The target is an acyl carrier protein from Chitinophaga ginsengisegetis.

Target sequence: MGLDSVDLLVAIENYFGIQIPDTEAQEIFTVQNMVDVVAKHLHLSDDSMSDGEITDQFKTVQYAANFQTLIDKNNIKSKYEVYVIIMGITVAQTGVDYYDITPYKSFTSDLGID

Starting binder: SMSEEQKRIIADSIIRLTGLAIEFIKENMPLSEEKKKLLKEAEEIYEKMKKARGDYKKVREYSKEINKILEKILQ

A model of the two together, with the target as the first chain:
Amino acid sequence: MGLDSVDLLVAIENYFGIQIPDTEAQEIFTVQNMVDVVAKHLHLSDDSMSDGEITDQFKTVQYAANFQTLIDKNNIKSKYEVYVIIMGITVAQTGVDYYDITPYKSFTSDLGID
Amino acid sequence: SMSEEQKRIIADSIIRLTGLAIEFIKENMPLSEEKKKLLKEAEEIYEKMKKARGDYKKVREYSKEINKILEKILQ
Repeated sequence: MGLDSVDLLVAIENYFGIQIPDTEAQEIFTVQNMVDVVAKHLHLSDDSMSDGEITDQFKTVQYAANFQTLIDKNNIKSKYEVYVIIMGITVAQTGVDYYDITPYKSFTSDLGID
Repeated sequence: SMSEEQKRIIADSIIRLTGLAIEFIKENMPLSEEKKKLLKEAEEIYEKMKKARGDYKKVREYSKEINKILEKILQ
């Protein structure tokens, strides 16, 4: 895992107020993997973001407005909200284009975050 | 496939996040008169989206319309 990937993981941990053990972090390859790990730590029981059409809906506003700072992290209701936040943090940390991020993309091989 | 409960949760999240985005723009961005008209249009669609809360497909369709308008405002 390169320095950019470690910095991203730390930023996500800090935002959500969680600590992701190395054993779980080793299983994080895709954006969906990160969402699932975070959702587990937040005890979210809703299930999936399998409808790919919704994953693009907030990208422009999220990117342009630092929208993730407005979501109440202590009142997150769904994995979809976790996904929106992780997109925002990923863009802010790495400069990856929001439109390139989808749940199945790998942070390293697809998004180039090293 | 998503259950009806999952659809309700996601639709409620879309409504909540859309409202936060509109409020952010309204409170924090200086807008030209043209962009103020666009924001008002987005707010009118947002009211329709809230009324469609029980209909996941309509909530998504309204959200897409609002997002296109917000893209114009942010450009």

All structures and binding outcomes here come from computer prediction, and none has been measured in the lab.

## Variant 1: R60->L

The starting design is our first template. Its R60 forms salt bridges with target D51 and E53 and rests against I54. Does R60->L change the binder's hold?

Yes, the predicted hold loosens. Leucine only grazes target Q57, and binder Y56 loses its hydrogen bond to target D51. This acidic patch probably suits a positive side chain better.

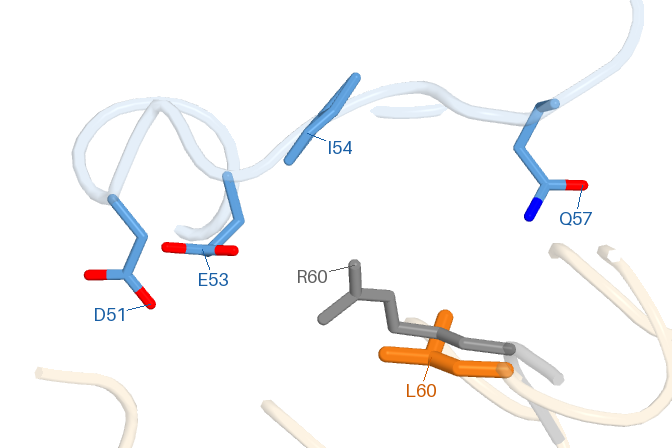
R60->L near target D51, E53, I54 and Q57, with the old side chain gray, the new one orange and target residues blue. Dashes in these pictures mark polar contacts in a single prediction; the text counts only contacts that most of the models share.

## Variant 2: D12->E

Binder D12 has no steady contact with the target. Does D12->E help or harm?

It harms predicted binding badly, leaving no reliable pose. The contacts don't explain why.

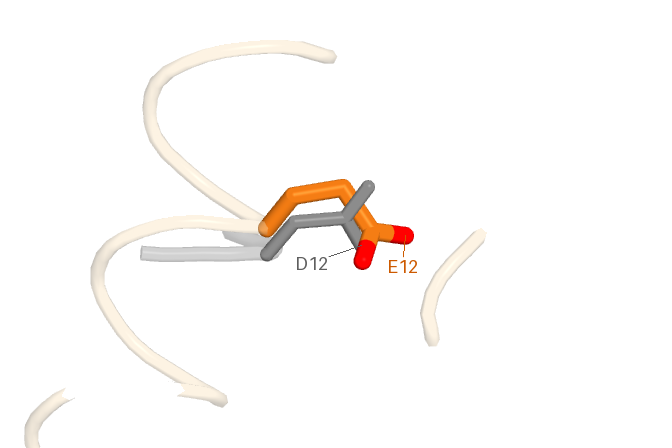
D12->E, with no target residue close enough to draw.

## Variant 3: S13->T

Binder S13 hydrogen-bonds to target S78 and E81. Does S13->T weaken or strengthen binding?

It sharply weakens predicted binding, and the binder's placement becomes uncertain. Threonine keeps the hydroxyl, but its extra methyl may not fit.

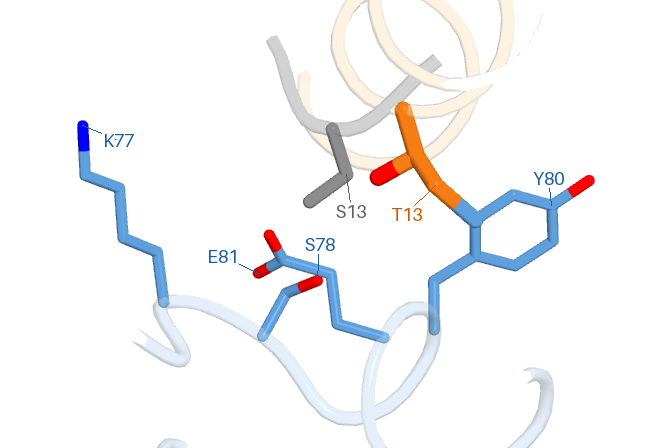
S13->T beside target K77, S78, Y80 and E81.

## Variant 4: T18->L

Binder T18 rests against target F58. True or false: T18->L costs some binding?

True, and the predicted loss is large, with no convincing pose. A greasy leucine looks a natural partner for phenylalanine, but it may need more room than there is.

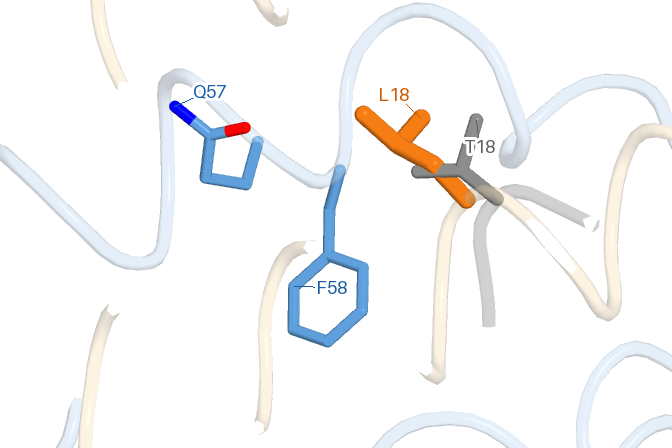
T18->L beside target Q57 and F58.

## Variant 5: E71->R

Binder E71 lies against target T60. Should we expect E71->R to keep, gain or lose binding?

It is predicted to lose a great deal, and no clear pose emerges. The reversed charge could be unwelcome near target K59, though that is a guess.

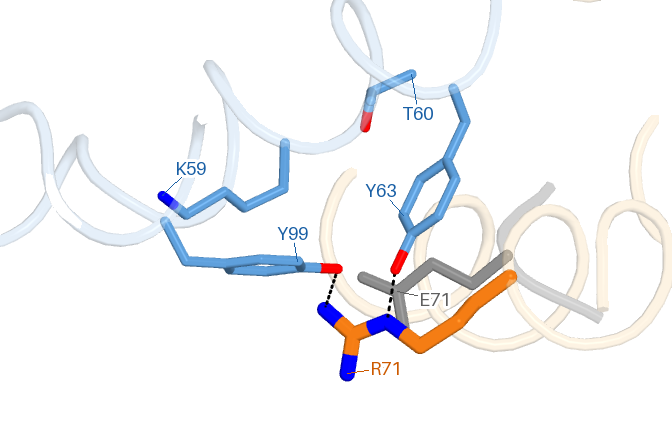
E71->R near target K59, T60, Y63 and Y99.

## Variant 6: F24->L

Binder F24 packs against target A65 and L70. Is F24->L an upgrade or a downgrade?

A steep downgrade in the prediction, without a dependable pose. Leucine is also hydrophobic, but may not cover this patch as the broad ring does.

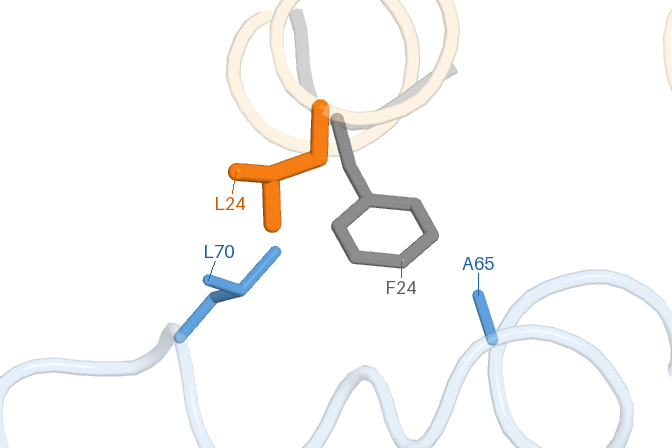
F24->L laid onto the template's pose, with target A65 and L70.

## Variant 7: R16->S

Binder R16 makes a salt bridge with target E81. If we swap in R16->S, does the binder hold on any differently?

Yes, its modelled grip is far weaker and its position unclear. Serine has neither the charge nor the reach for that bridge, which likely explains the loss.

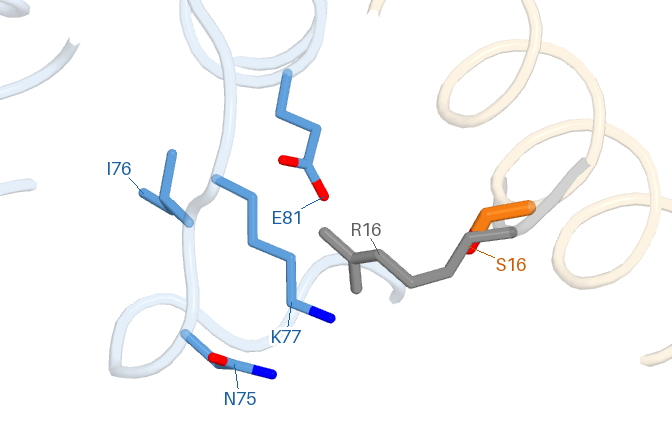
R16->S near target N75, I76, K77 and E81.

## Variant 8: L74->H

Near the binder's end, L74 touches target T60, V61 and A64. Put plainly, does L74->H help or harm?

It harms predicted binding, and the pose is uncertain. A polar ring is probably a poorer match for this largely nonpolar spot.

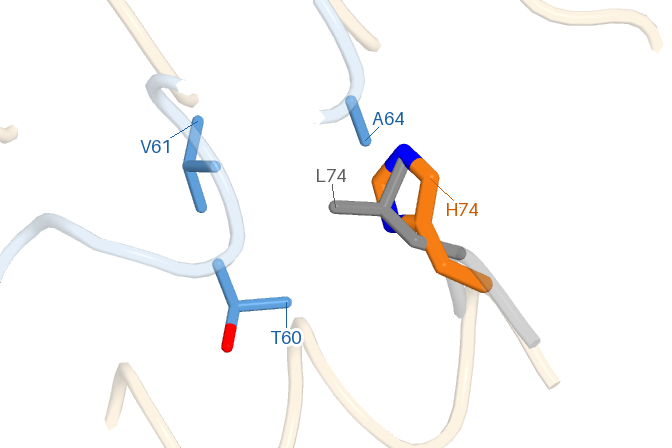
L74->H laid onto the template's pose, with target T60, V61 and A64.

## Variant 9: L17->Y

Binder L17 nestles among target F58, F67, I71 and Y80. Does L17->Y strengthen binding or weaken it?

Computed binding is much weaker, with no trustworthy placement. This hydrophobic pocket may lack space for tyrosine's ring and hydroxyl.

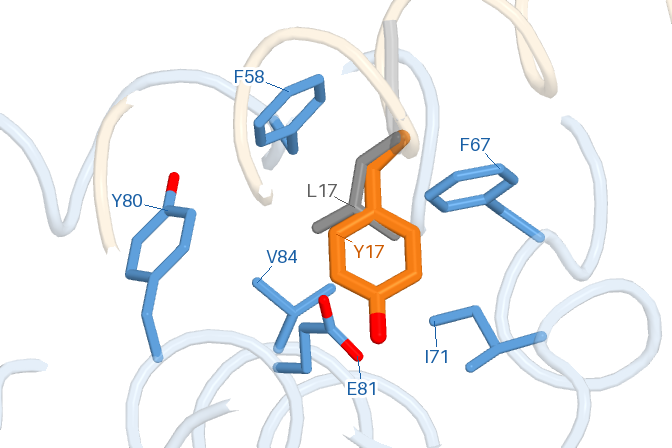
L17->Y laid onto the template's pose, with target F58, F67, I71, Y80, E81 and V84.

## Variant 10: I10->T

Binder I10 leans on target I54. True or false: I10->T gives up some binding?

False: predicted binding improves, and this variant becomes the template. T10 only brushes target M49, S78 and Y80, but the contacts around it rearrange. Binder S3 now hydrogen-bonds to target D47, and binder I9 meets target K77. Meanwhile, binder M2 and Y56 let go of target D51, and binder R60 leaves target I54. The smaller side chain may let the start of the first helix settle against the target's D47 loop.

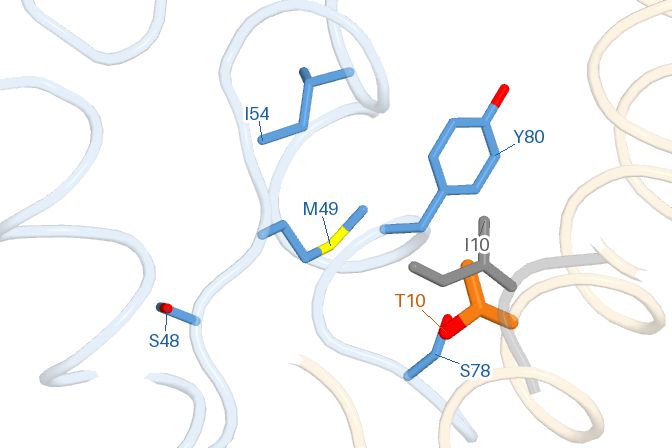
I10->T among target S48, M49, I54, S78 and Y80.

## Variant 11: T18->L

In the new template, binder T18 has no steady target contact. Is T18->L likely to keep, gain or lose binding here?

It is predicted to lose heavily. L18 does reach target F58, but the pose shifts and binder I9 parts from target K77. The added bulk seems to buy its contact at the expense of the overall fit.

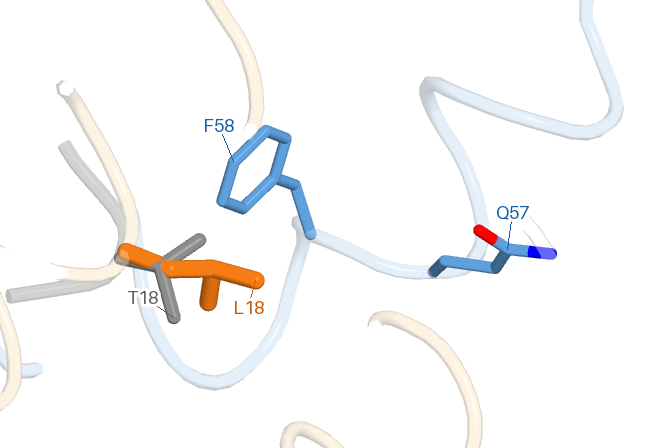
T18->L in the I10->T template, beside target Q57 and F58.

## Variant 12: L17->F

Binder L17 now sits against target F67, I71, Y80, E81 and V84. Is L17->F a step up or down?

A long step down in predicted binding, with no settled pose. Phenylalanine lacks tyrosine's hydroxyl and still fares badly, suggesting that the ring itself fits poorly.

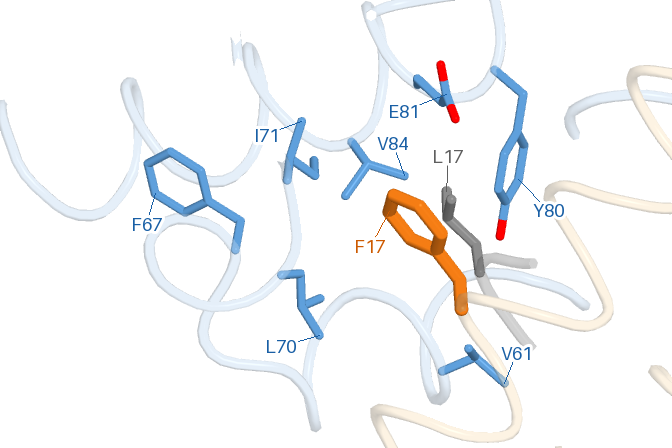
L17->F among target V61, F67, L70, I71, Y80, E81 and V84.

## Variant 13: S13->T

Binder S13 still hydrogen-bonds to target S78 and E81. Does S13->T change the hold of this template?

Yes, the predicted hold largely gives way, and the pose is in doubt. The same result in both templates suggests little room for a branched side chain.

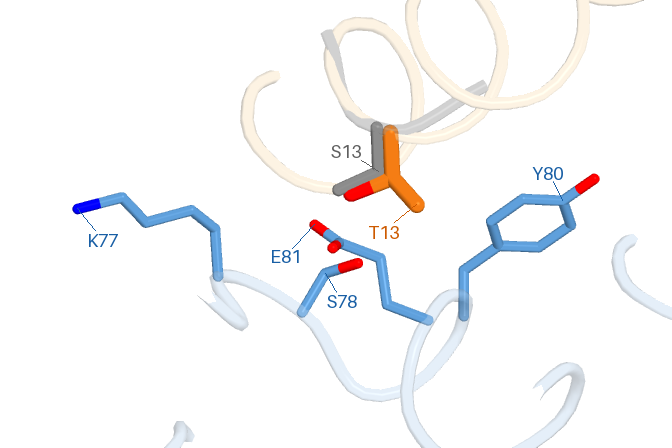
S13->T laid onto the template's pose, with target K77, S78, Y80 and E81.

## Variant 14: L17->P

Binder L17 fills the pocket by target F67, I71 and Y80. Does L17->P help or harm?

It does severe harm in the prediction, leaving no credible pose. Proline cannot donate a backbone hydrogen bond, so it probably distorts the helix as well as underfilling the pocket.

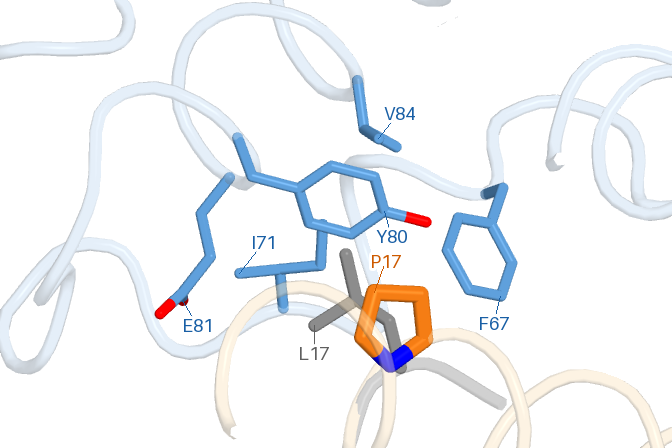
L17->P laid onto the template's pose, with target F67, I71, Y80, E81 and V84.

## Variant 15: T18->H

Binder T18 makes no lasting contact with the target. Does T18->H weaken or strengthen binding?

It greatly weakens modelled binding, and the binder cannot be placed reliably. Polar histidine and greasy leucine both do poorly here, pointing to size as the likely problem.

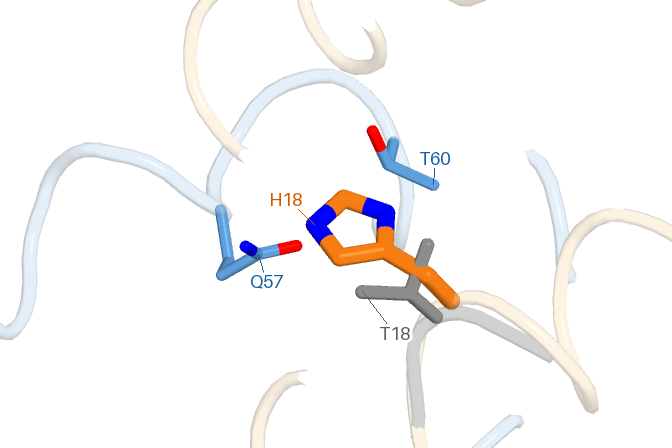
T18->H laid onto the template's pose, with target Q57 and T60.

## Variant 16: S13->A

The hydroxyl of binder S13 faces its target partners, S78 and E81. True or false: S13->A costs binding?

True, the predicted cost is large, and no firm pose remains. Alanine is small enough but has no hydroxyl. Together with threonine, this suggests the site needs both compactness and hydrogen bonding.

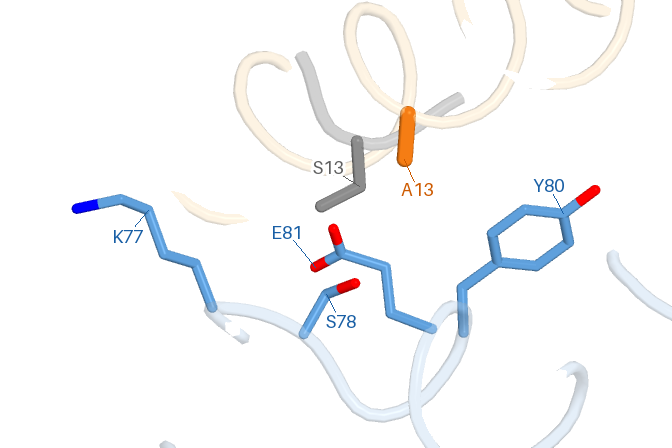
S13->A beside target K77, S78, Y80 and E81.

## Variant 17: L17->V

Binder L17 touches target F67, I71, Y80, E81 and V84. Would L17->V be expected to keep, gain or lose binding?

It is expected to lose some. V17 keeps only target F67 and Y80, while binder L20 picks up target I71. Valine appears too short to fill the pocket, though it does less damage than the rings or proline.

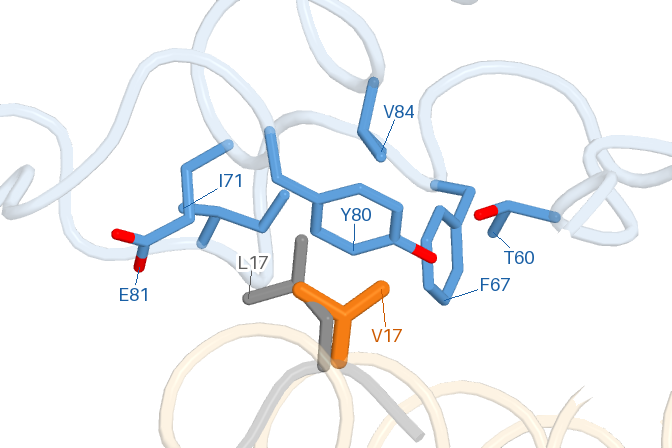
L17->V among target T60, F67, I71, Y80, E81 and V84.

## Variant 18: Q6->S

Binder Q6 rests against target D47. Is Q6->S an upgrade or a downgrade?

A large predicted upgrade, and the edit is kept. S6 stays against target D47 and hydrogen-bonds to both its side chain and its backbone. Binder T10 now packs against target M49, although binder I9 loses target K77. Short serine probably places its hydroxyl where the loop can use it, while flexible glutamine overshoots.

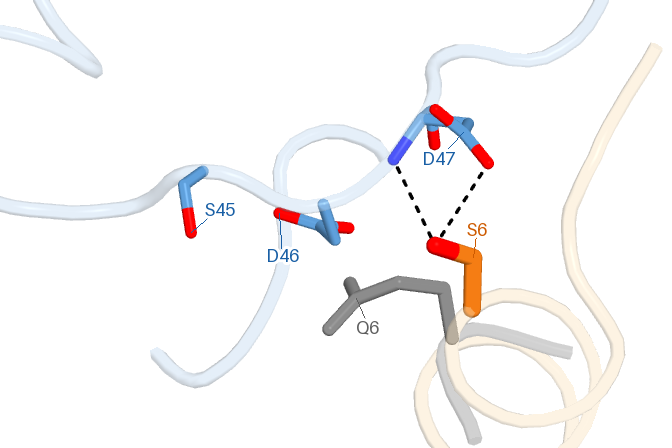
Q6->S beside target S45, D46 and D47.

## What this target wants

The best design carries I10->T and Q6->S. Its predicted binding is far better than the starting binder's, and its interface is modelled with confidence.

Final binder: SMSEESKRITADSIIRLTGLAIEFIKENMPLSEEKKKLLKEAEEIYEKMKKARGDYKKVREYSKEINKILEKILQ

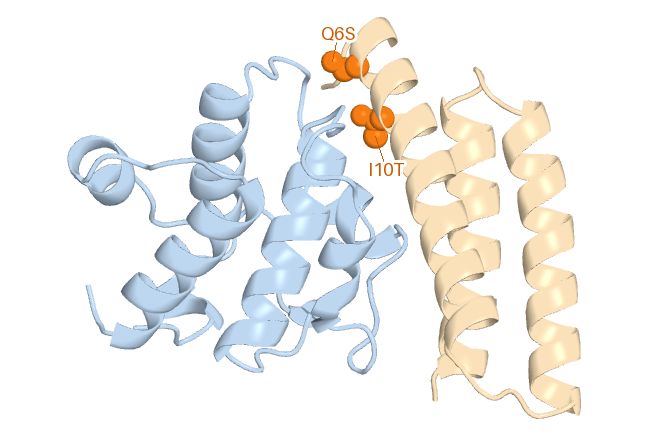
The final complex, with the target pale blue, the binder pale orange and the changed side chains as orange spheres.

The binder's first helix carries most of the interface. At its start, the predictions favor small polar side chains: S6 joins S3 in hydrogen-bonding to target D47, and T10 lies against target M49 and Y80. In the middle, they favor serine at 13 for target S78 and E81, and arginine at 16 for the salt bridge to target E81.

Further along, they favor hydrophobic side chains of the right shape. Leucine at 17 beats every replacement tried against target I71, Y80 and V84, and phenylalanine at 24 beats leucine against target L70. On the third helix, tested only in the starting design, they favor arginine at 60 near target E53 and leucine at 74 against target V61.

The predictions argue against extra bulk at 13 or 18, losing the hydroxyl at 13, rings, proline or a shorter side chain at 17, and the charge reversal at 71. Even the mild D12->E fares badly, so a position without a steady target contact is not necessarily free to change.